Researcher: The target is the stress responsive A B barrel domain from Fusarium: MSQPIYRVTLFKIPREEDQQKVLDIYNSMPPRVLKGRRPYVRLVTVGKPKPDQRAQGFTVAAVSRFDTPDDMAFYDNECPCHAELKTFAKSVHEGMVMVYFDNELLSI

The starting antibody Fv, numbered sequentially along each chain, is: VH: EVQLQQSGPELVKPGASVKISCKASGYTFTYYAMNWVKQSHGKNLEWIGLIIPYNDKTRYNQKFKGKATLTVDKSSRTAYMELLSLTSEDSAVYYCARSFLLLMIFNVWGAGTTVTVSS VL: DIQMTQTTSSLSASLGDRVTISCRASQDIRNHLHWYQQKPDGTVNLLIFYAKNLQSGVPSRFSGSGSGTDYSLTISNLEQEDIATYFCQQGLEEPVTFGGGTKLEIK

A model of the two together, with the target as the first chain:
Amino acid sequence: MSQPIYRVTLFKIPREEDQQKVLDIYNSMPPRVLKGRRPYVRLVTVGKPKPDQRAQGFTVAAVSRFDTPDDMAFYDNECPCHAELKTFAKSVHEGMVMVYFDNELLSI
Amino acid sequence: EVQLQQSGPELVKPGASVKISCKASGYTFTYYAMNWVKQSHGKNLEWIGLIIPYNDKTRYNQKFKGKATLTVDKSSRTAYMELLSLTSEDSAVYYCARSFLLLMIFNVWGAGTTVTVSS
Amino acid sequence: DIQMTQTTSSLSASLGDRVTISCRASQDIRNHLHWYQQKPDGTVNLLIFYAKNLQSGVPSRFSGSGSGTDYSLTISNLEQEDIATYFCQQGLEEPVTFGGGTKLEIK
């Protein structure tokens, strides 16, 4: 019905132990990010970018999906799991990028 | 408003056990960990352990294994700590404190429960 | 276990002073260092997390600094309400451990 929102988040996190901690926080989310029985965020994938100069120093990448803008707002403003992520990432990252968009890829 | 309301003072005899409570309000109880901290003689703070209400998993400071048992009741949003085989060394103020699941930052504290073990 | 040392157990200072409280870890804790204030009535509040980040609602006269094994809490323009004991805590490894506390008194 409503079009899902895709979100890409990139962090510049220099220490490998800190990169892994961010991944651990993301991996802790899926069983808990529910409104009742419906997830308000789906973590499509999370990982460490491979070495490449075009990566411009980003070391953690996450792709997430929200069914509605209200779900993304809840994730941003009210989700304790995301609050934990932001608290840690703020302490260790040297830069971040976040973009979100509708899927414009036409299916067959 | 986030609050942790702890049960009142306890006066107990050596060898007995005591169970103290910490009732949470103002946040989603299952999204955070509940920690317990002992303060001896108004000075030394020691982490006892934590419990994760979501799945009832516990982690203990090795020093307190066998002394403390942590439980939760999700329906009443209450955490409990039971102290066993009490001695005078267990006389202290005991705090509950909320943390994130993976970040050991105690961002909300209860007012403390004084346990006095009389000889 | 990681030991946290606050070598100064008490300080006396005057209103309006700048006070620095030190905390040392027995090993590198990679800024996993948090500061707490315990008021005389026993109320405990988080002040600083991850060495230098101010908790919401904490006055800007509080600041944290340091890295590696050596960390400091600074209180500028000391006020009467700052009478308290200040504890550092490492959150890098379990068991999490606290410094012995620094009691701040106003003369």

Modeller: None of these binders has been made or assayed, so all structures and outcomes are predictions.

Researcher: What does heavy Y31->D + Y54->I + L101->T + M104->P do?

Modeller: It scores about level with the starting design, which remains the parent. Heavy D31 and I54 give up the tyrosines' hydrogen bonds to the target backbone at P31, R32 and L34, while heavy T101 gains one to target R32. Heavy 104 has no stable contact either way. Losses and gains may cancel.

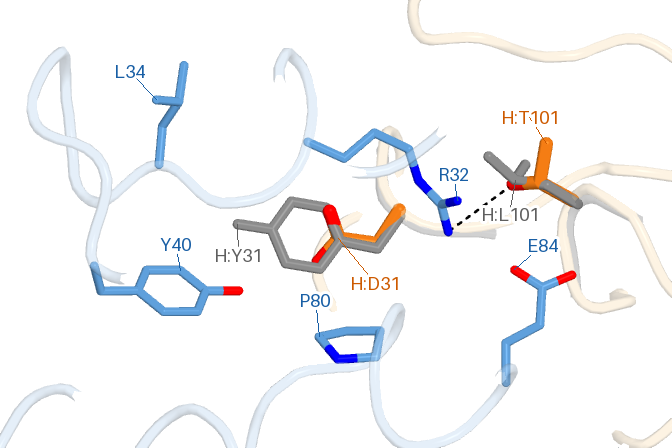
Heavy Y31->D and L101->T, with old side chains gray, new ones orange, and target residues, including R32, L34 and E84, blue. Dashes in these pictures mark polar contacts in a single prediction; a bond that most other predictions lack is treated as absent in the text.

Researcher: And heavy Y31->L + light R30->E?

Modeller: That scores far below the parent, and the antibody cannot be placed reliably. Light R30 forms a salt bridge with target D18 and lies against E17, so glutamate there may be repelled. Heavy 31 also loses its hydrogen-bonding hydroxyl.

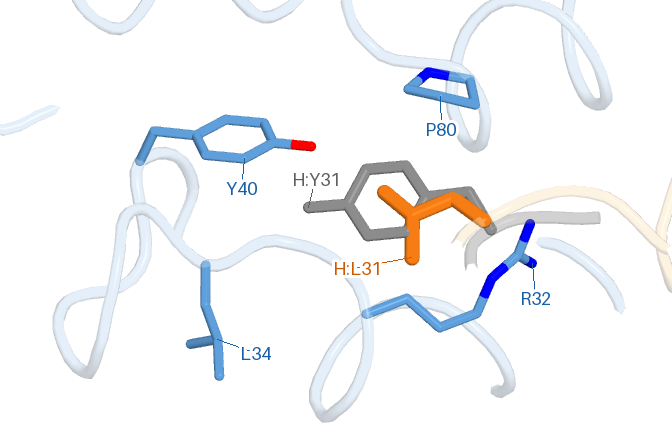
Heavy Y31->L with target R32, L34 and P80.

Researcher: How about heavy Y31->F + light Y50->N?

Modeller: It is a poorer predicted binder. Heavy F31 still rests against target R32 and P80 but lacks the hydroxyl that bonds to the target backbone. Light N50 keeps target S91 and loses F88, which light H32 now packs against. Either loss could matter.

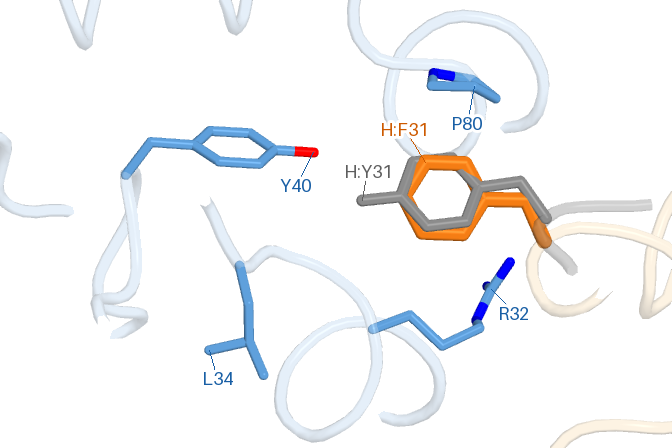
Heavy Y31->F with target R32, L34 and P80.

Researcher: What comes of heavy F100->Y + L103->M + I105->M + light H32->L?

Modeller: The set is predicted to be severely damaging, leaving no dependable binding geometry. In the parent, heavy F100 and L103 of CDR-H3 cover target A83, E84, T87 and F88. Their fit to this helical surface may be disturbed, but no single mutation can be blamed.

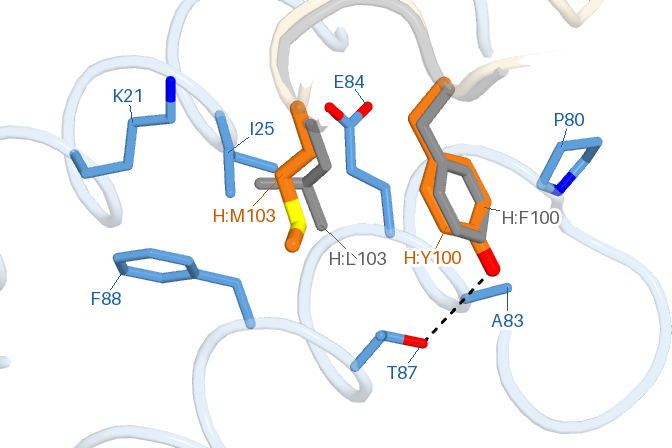
Heavy L103->M and F100->Y with target A83, E84, T87 and F88.

Researcher: And heavy L101->P + light F49->I?

Modeller: This design outperforms the parent in silico and replaces it. Heavy L101 packs against target R32 and makes a backbone hydrogen bond to E84, whereas proline only grazes both. Light I49, in the framework, largely lets go of target T87. Heavy L102 gains target I25, but contacts are mostly lost, so they don't explain the improvement. Proline may stiffen CDR-H3 in a useful shape.

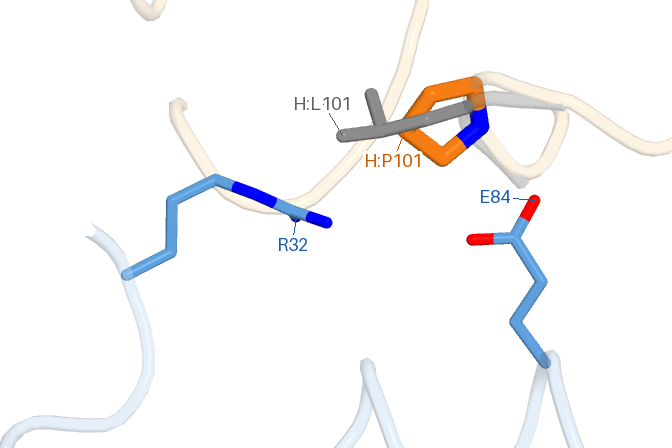
Heavy L101->P with target R32 and E84.

Researcher: What about heavy T30->L + Y31->G + Y54->W?

Modeller: It is a better predicted binder and becomes the parent. Heavy G31 sheds the tyrosine's hydrogen bonds, W54 keeps target R32 but not P31, and heavy 30 stays off the target. Meanwhile heavy T28, F100 and P101 gain packing against target P80, T87 and R32, respectively. Removing the bulk at heavy 31 may let its neighbours settle closer, though that change isn't isolated.

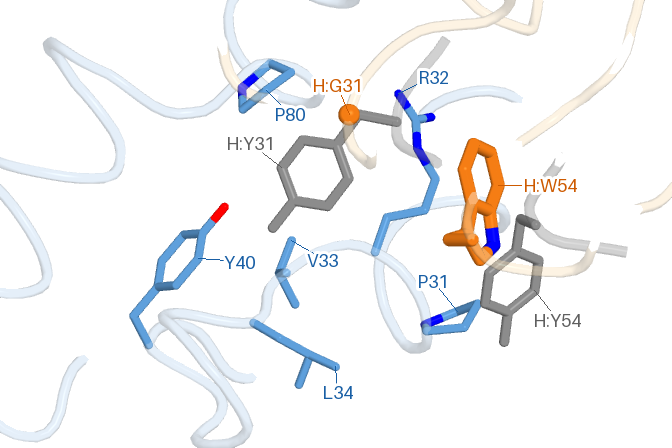
Heavy Y31->G and Y54->W with target P31, R32 and P80.

Researcher: How does heavy T28->S + F100->L + L102->Y fare?

Modeller: It falls far below the parent, with no trustworthy model of the complex. Heavy L102 sits against target I25 and E84, its backbone bonded to K21 and E84. Tyrosine may crowd that site, while heavy L100 removes a ring from the helix surface.

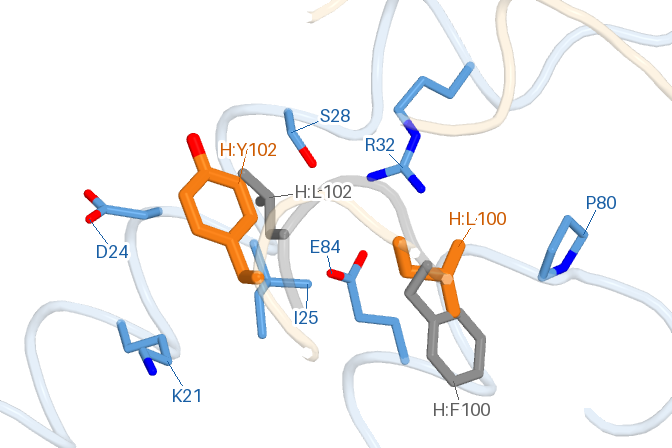
Heavy L102->Y and F100->L with target K21, I25 and E84.

Researcher: And heavy G31->K + F100->R + L102->I?

Modeller: That is computed to be highly unfavorable, and its placement is uncertain. New positive charges near target R32 could be unwelcome, and isoleucine, branching close to the backbone, could strain heavy 102's hydrogen bonds.

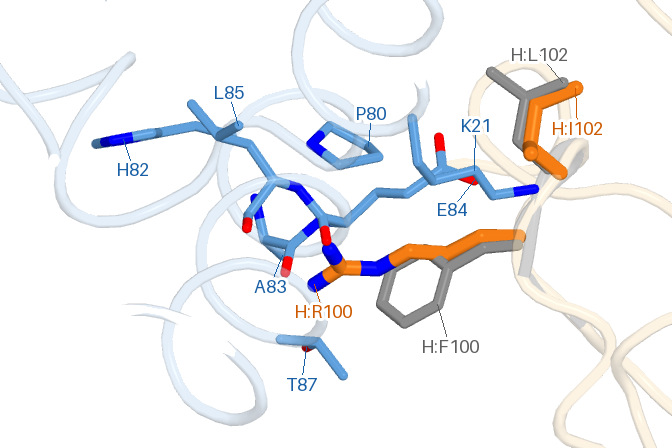
Heavy F100->R and L102->I overlaid on the parent's pose, with target K21, E84 and T87.

Researcher: What does heavy W54->Y + light E93->T change?

Modeller: The pair is predicted to be tolerated, scoring about the same, so the parent stays. Heavy Y54 keeps target R32 and adds packing and a hydrogen bond to the backbone at P31, without evident benefit. Light 93, in CDR-L3, makes no lasting contact in either form.

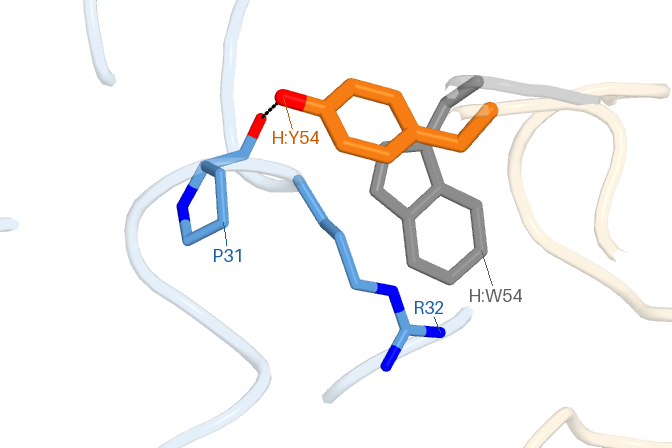
Heavy W54->Y with target P31 and R32.

Researcher: What about heavy F100->R + light Y50->L?

Modeller: It underperforms badly in silico, and no reliable arrangement emerges. The parent's rings at these positions cover target A83, E84, T87, F88 and S91. A flexible, charged arginine and a smaller leucine probably cover that stretch poorly.

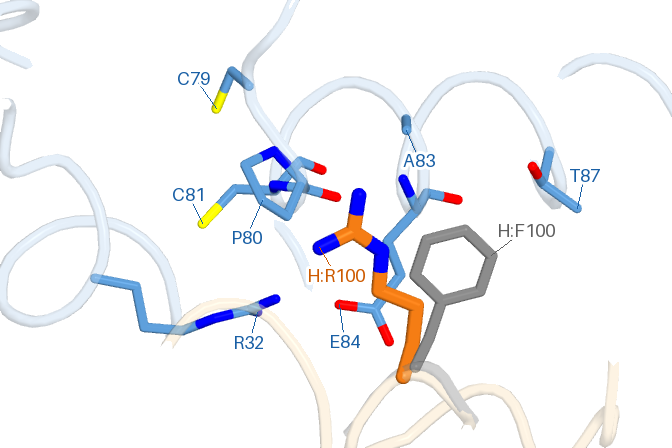
Heavy F100->R overlaid on the parent's pose, with target A83, E84 and T87.

Researcher: And heavy W54->V + F100->Y?

Modeller: This scores below the parent. Heavy Y100 retains phenylalanine's contacts with target A83, E84 and T87, but the short heavy V54 no longer reaches target R32. That is the visible loss, although the added hydroxyl might also cost something.

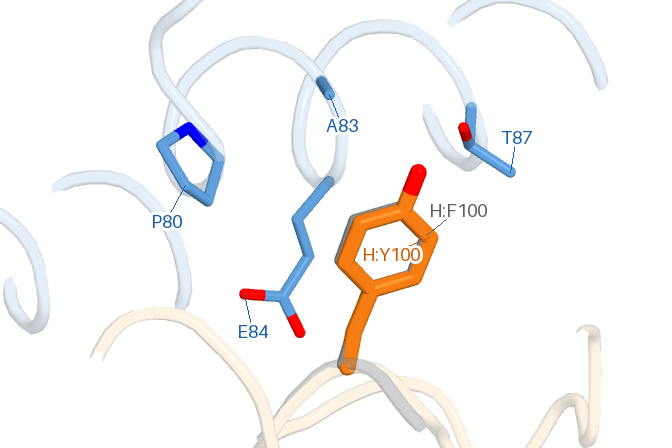
Heavy F100->Y with target A83, E84 and T87.

Researcher: How does heavy Y32->D + P101->Y + I105->K do?

Modeller: It is a much poorer predicted binder, too uncertainly positioned to read contacts. In the parent, heavy Y32 leans on target P80, heavy P101 on target R32, and heavy I105 brushes target T87. Adding charges and removing proline's constraint may disrupt both packing and loop shape.

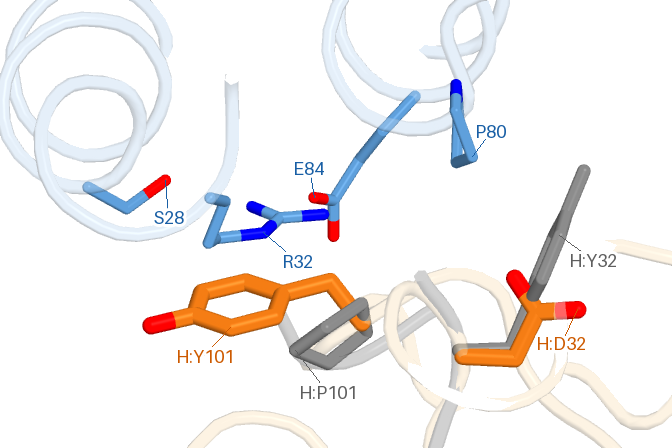
Heavy P101->Y and Y32->D overlaid on the parent's pose, with target R32, P80 and E84.

Researcher: And heavy Y32->T + W54->D + F100->N?

Modeller: The design scores far below the parent, with no credible docking. Aromatic rings lying against target P80, R32 and the helix around E84 all become small polar groups, probably stripping away too much packing.

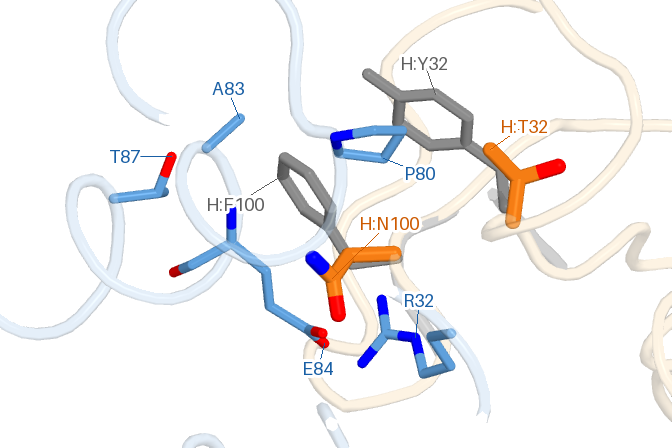
Heavy F100->N and Y32->T overlaid on the parent's pose, with target P80, E84 and T87.

Researcher: What happens with heavy G31->W + light R30->N + N53->L?

Modeller: It is computed to be unfavorable. Light N30 trades the salt bridge for hydrogen bonds to target R15, E17 and D18, and light L53 gains packing against target K90 and S91. Heavy W31 takes up target P80 as heavy T28 loses it. The new contacts apparently don't repay the lost ones.

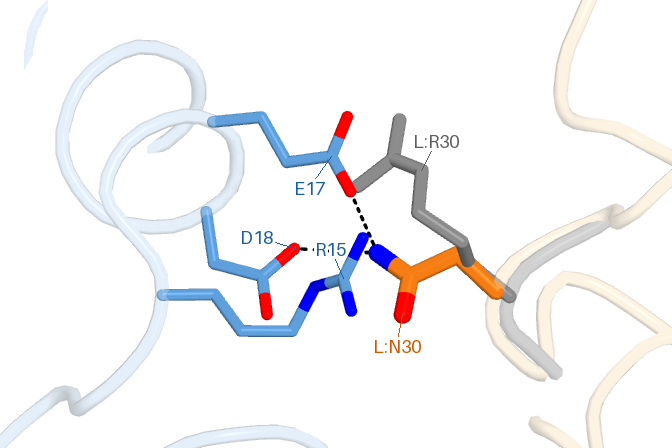
Light R30->N with target R15, E17 and D18.

Researcher: And heavy P101->L + L103->F + light Y50->R?

Modeller: That is predicted to be very damaging. Heavy L101 regains its backbone bond to target E84, while heavy F103 stops packing against that residue. The antibody shifts, and light R50 forms a salt bridge with target D18 while light R30 loses its own. The shifted fit may simply be poorer.

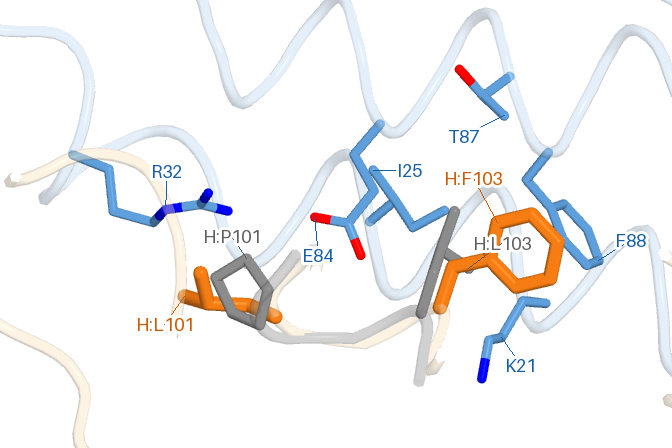
Heavy L103->F and P101->L with target R32, E84, T87 and F88.

Researcher: What about heavy L102->K + light H32->V + I49->N?

Modeller: It underperforms the parent in silico. Heavy K102 keeps leucine's contacts, and light N49 still skims target T87. Light V32 loses a faint touch on target F88, and light R30 comes off target E17. These small changes explain little, though lysine's charge may sit poorly beside nonpolar target I25 and positive K21.

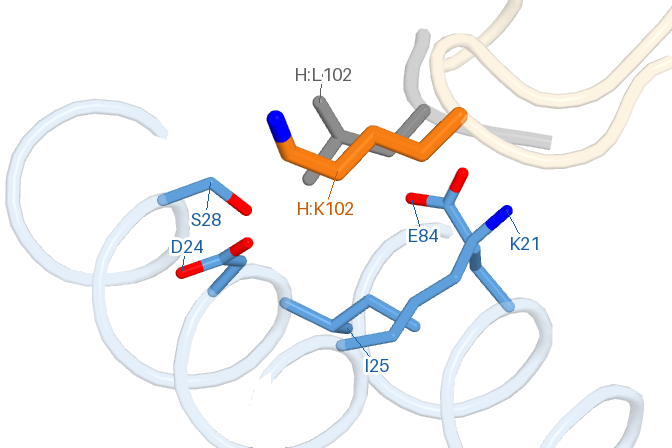
Heavy L102->K with target K21, I25 and E84.

Researcher: How does heavy T28->S + light Y50->W fare?

Modeller: It scores below the parent, although heavy G31 gains a backbone bond to target R32. Without threonine's methyl group, heavy S28 hardly reaches target P80. Light W50 meets target F88 and S91 as tyrosine does. Lost packing or the larger ring could be responsible.

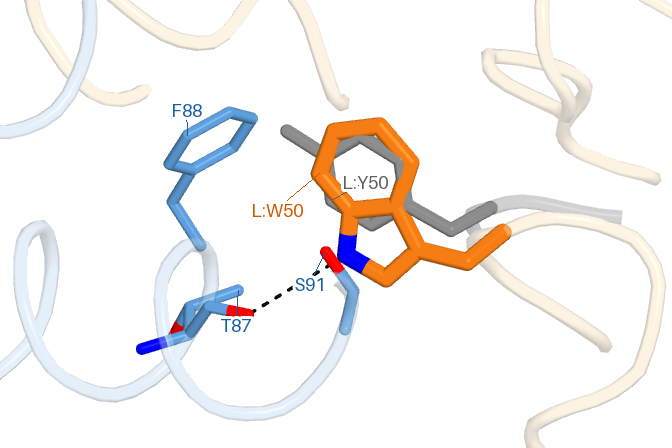
Light Y50->W with target T87, F88 and S91.

Researcher: And heavy T28->W + L30->T + W54->L + light E93->T?

Modeller: The combination is predicted to be advantageous and is kept. Heavy W28 holds target P80 and extends to F74, a nonpolar pair suited to a broad ring. Heavy L54 maintains packing against target R32, while heavy 30 and light 93 remain without stable contacts. Heavy W28 is a plausible source of the gain, but no design isolates it.

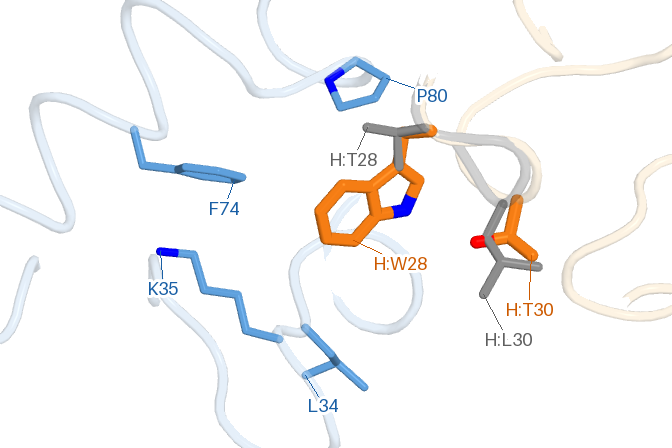
Heavy T28->W and L30->T with target F74 and P80.

Researcher: Which design is best overall?

Modeller: That last one, a far better predicted binder than the start, with a confidently modelled interface. It carries heavy T28->W + Y31->G + Y54->L + L101->P + light F49->I + E93->T: VH: EVQLQQSGPELVKPGASVKISCKASGYWFTGYAMNWVKQSHGKNLEWIGLIIPLNDKTRYNQKFKGKATLTVDKSSRTAYMELLSLTSEDSAVYYCARSFPLLMIFNVWGAGTTVTVSS VL: DIQMTQTTSSLSASLGDRVTISCRASQDIRNHLHWYQQKPDGTVNLLIIYAKNLQSGVPSRFSGSGSGTDYSLTISNLEQEDIATYFCQQGLTEPVTFGGGTKLEIK

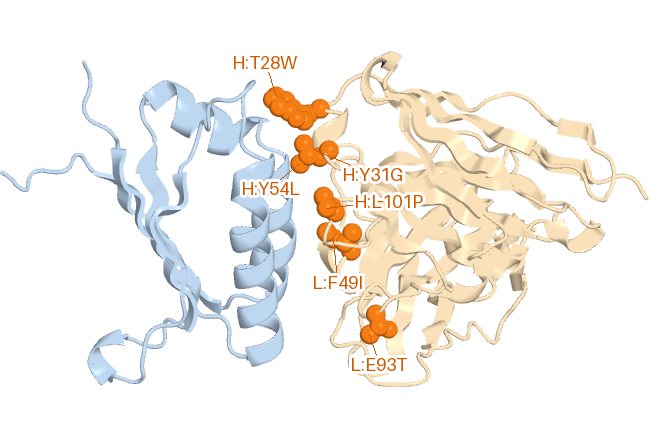
The final complex, with the target pale blue, the binder pale orange and side chains that differ from the start as orange spheres.

Researcher: What does this target want from a binder?

Modeller: The predictions favor a nonpolar CDR-H3 against the target's helices. Heavy F100 and L103 cover target A83, E84, T87 and F88, heavy L102 meets target I25, and the loop's backbone bonds to target K21 and E84. Around that core, they favor aromatic heavy W28 and Y32 at target P80, glycine at heavy 31, and heavy P101 plus a long enough side chain at heavy 54 against target R32. Light Y50 supplies a ring for target F88 and S91, and light R30 a positive charge for target D18.

They disfavor replacing heavy F100, L102 or L103, or light R30 or Y50, adding charge to CDR-H3, and swapping several contacting rings for small polar groups. Because the mutations come in combinations, these preferences are inferences, but they point to preserving close packing ahead of adding hydrogen bonds.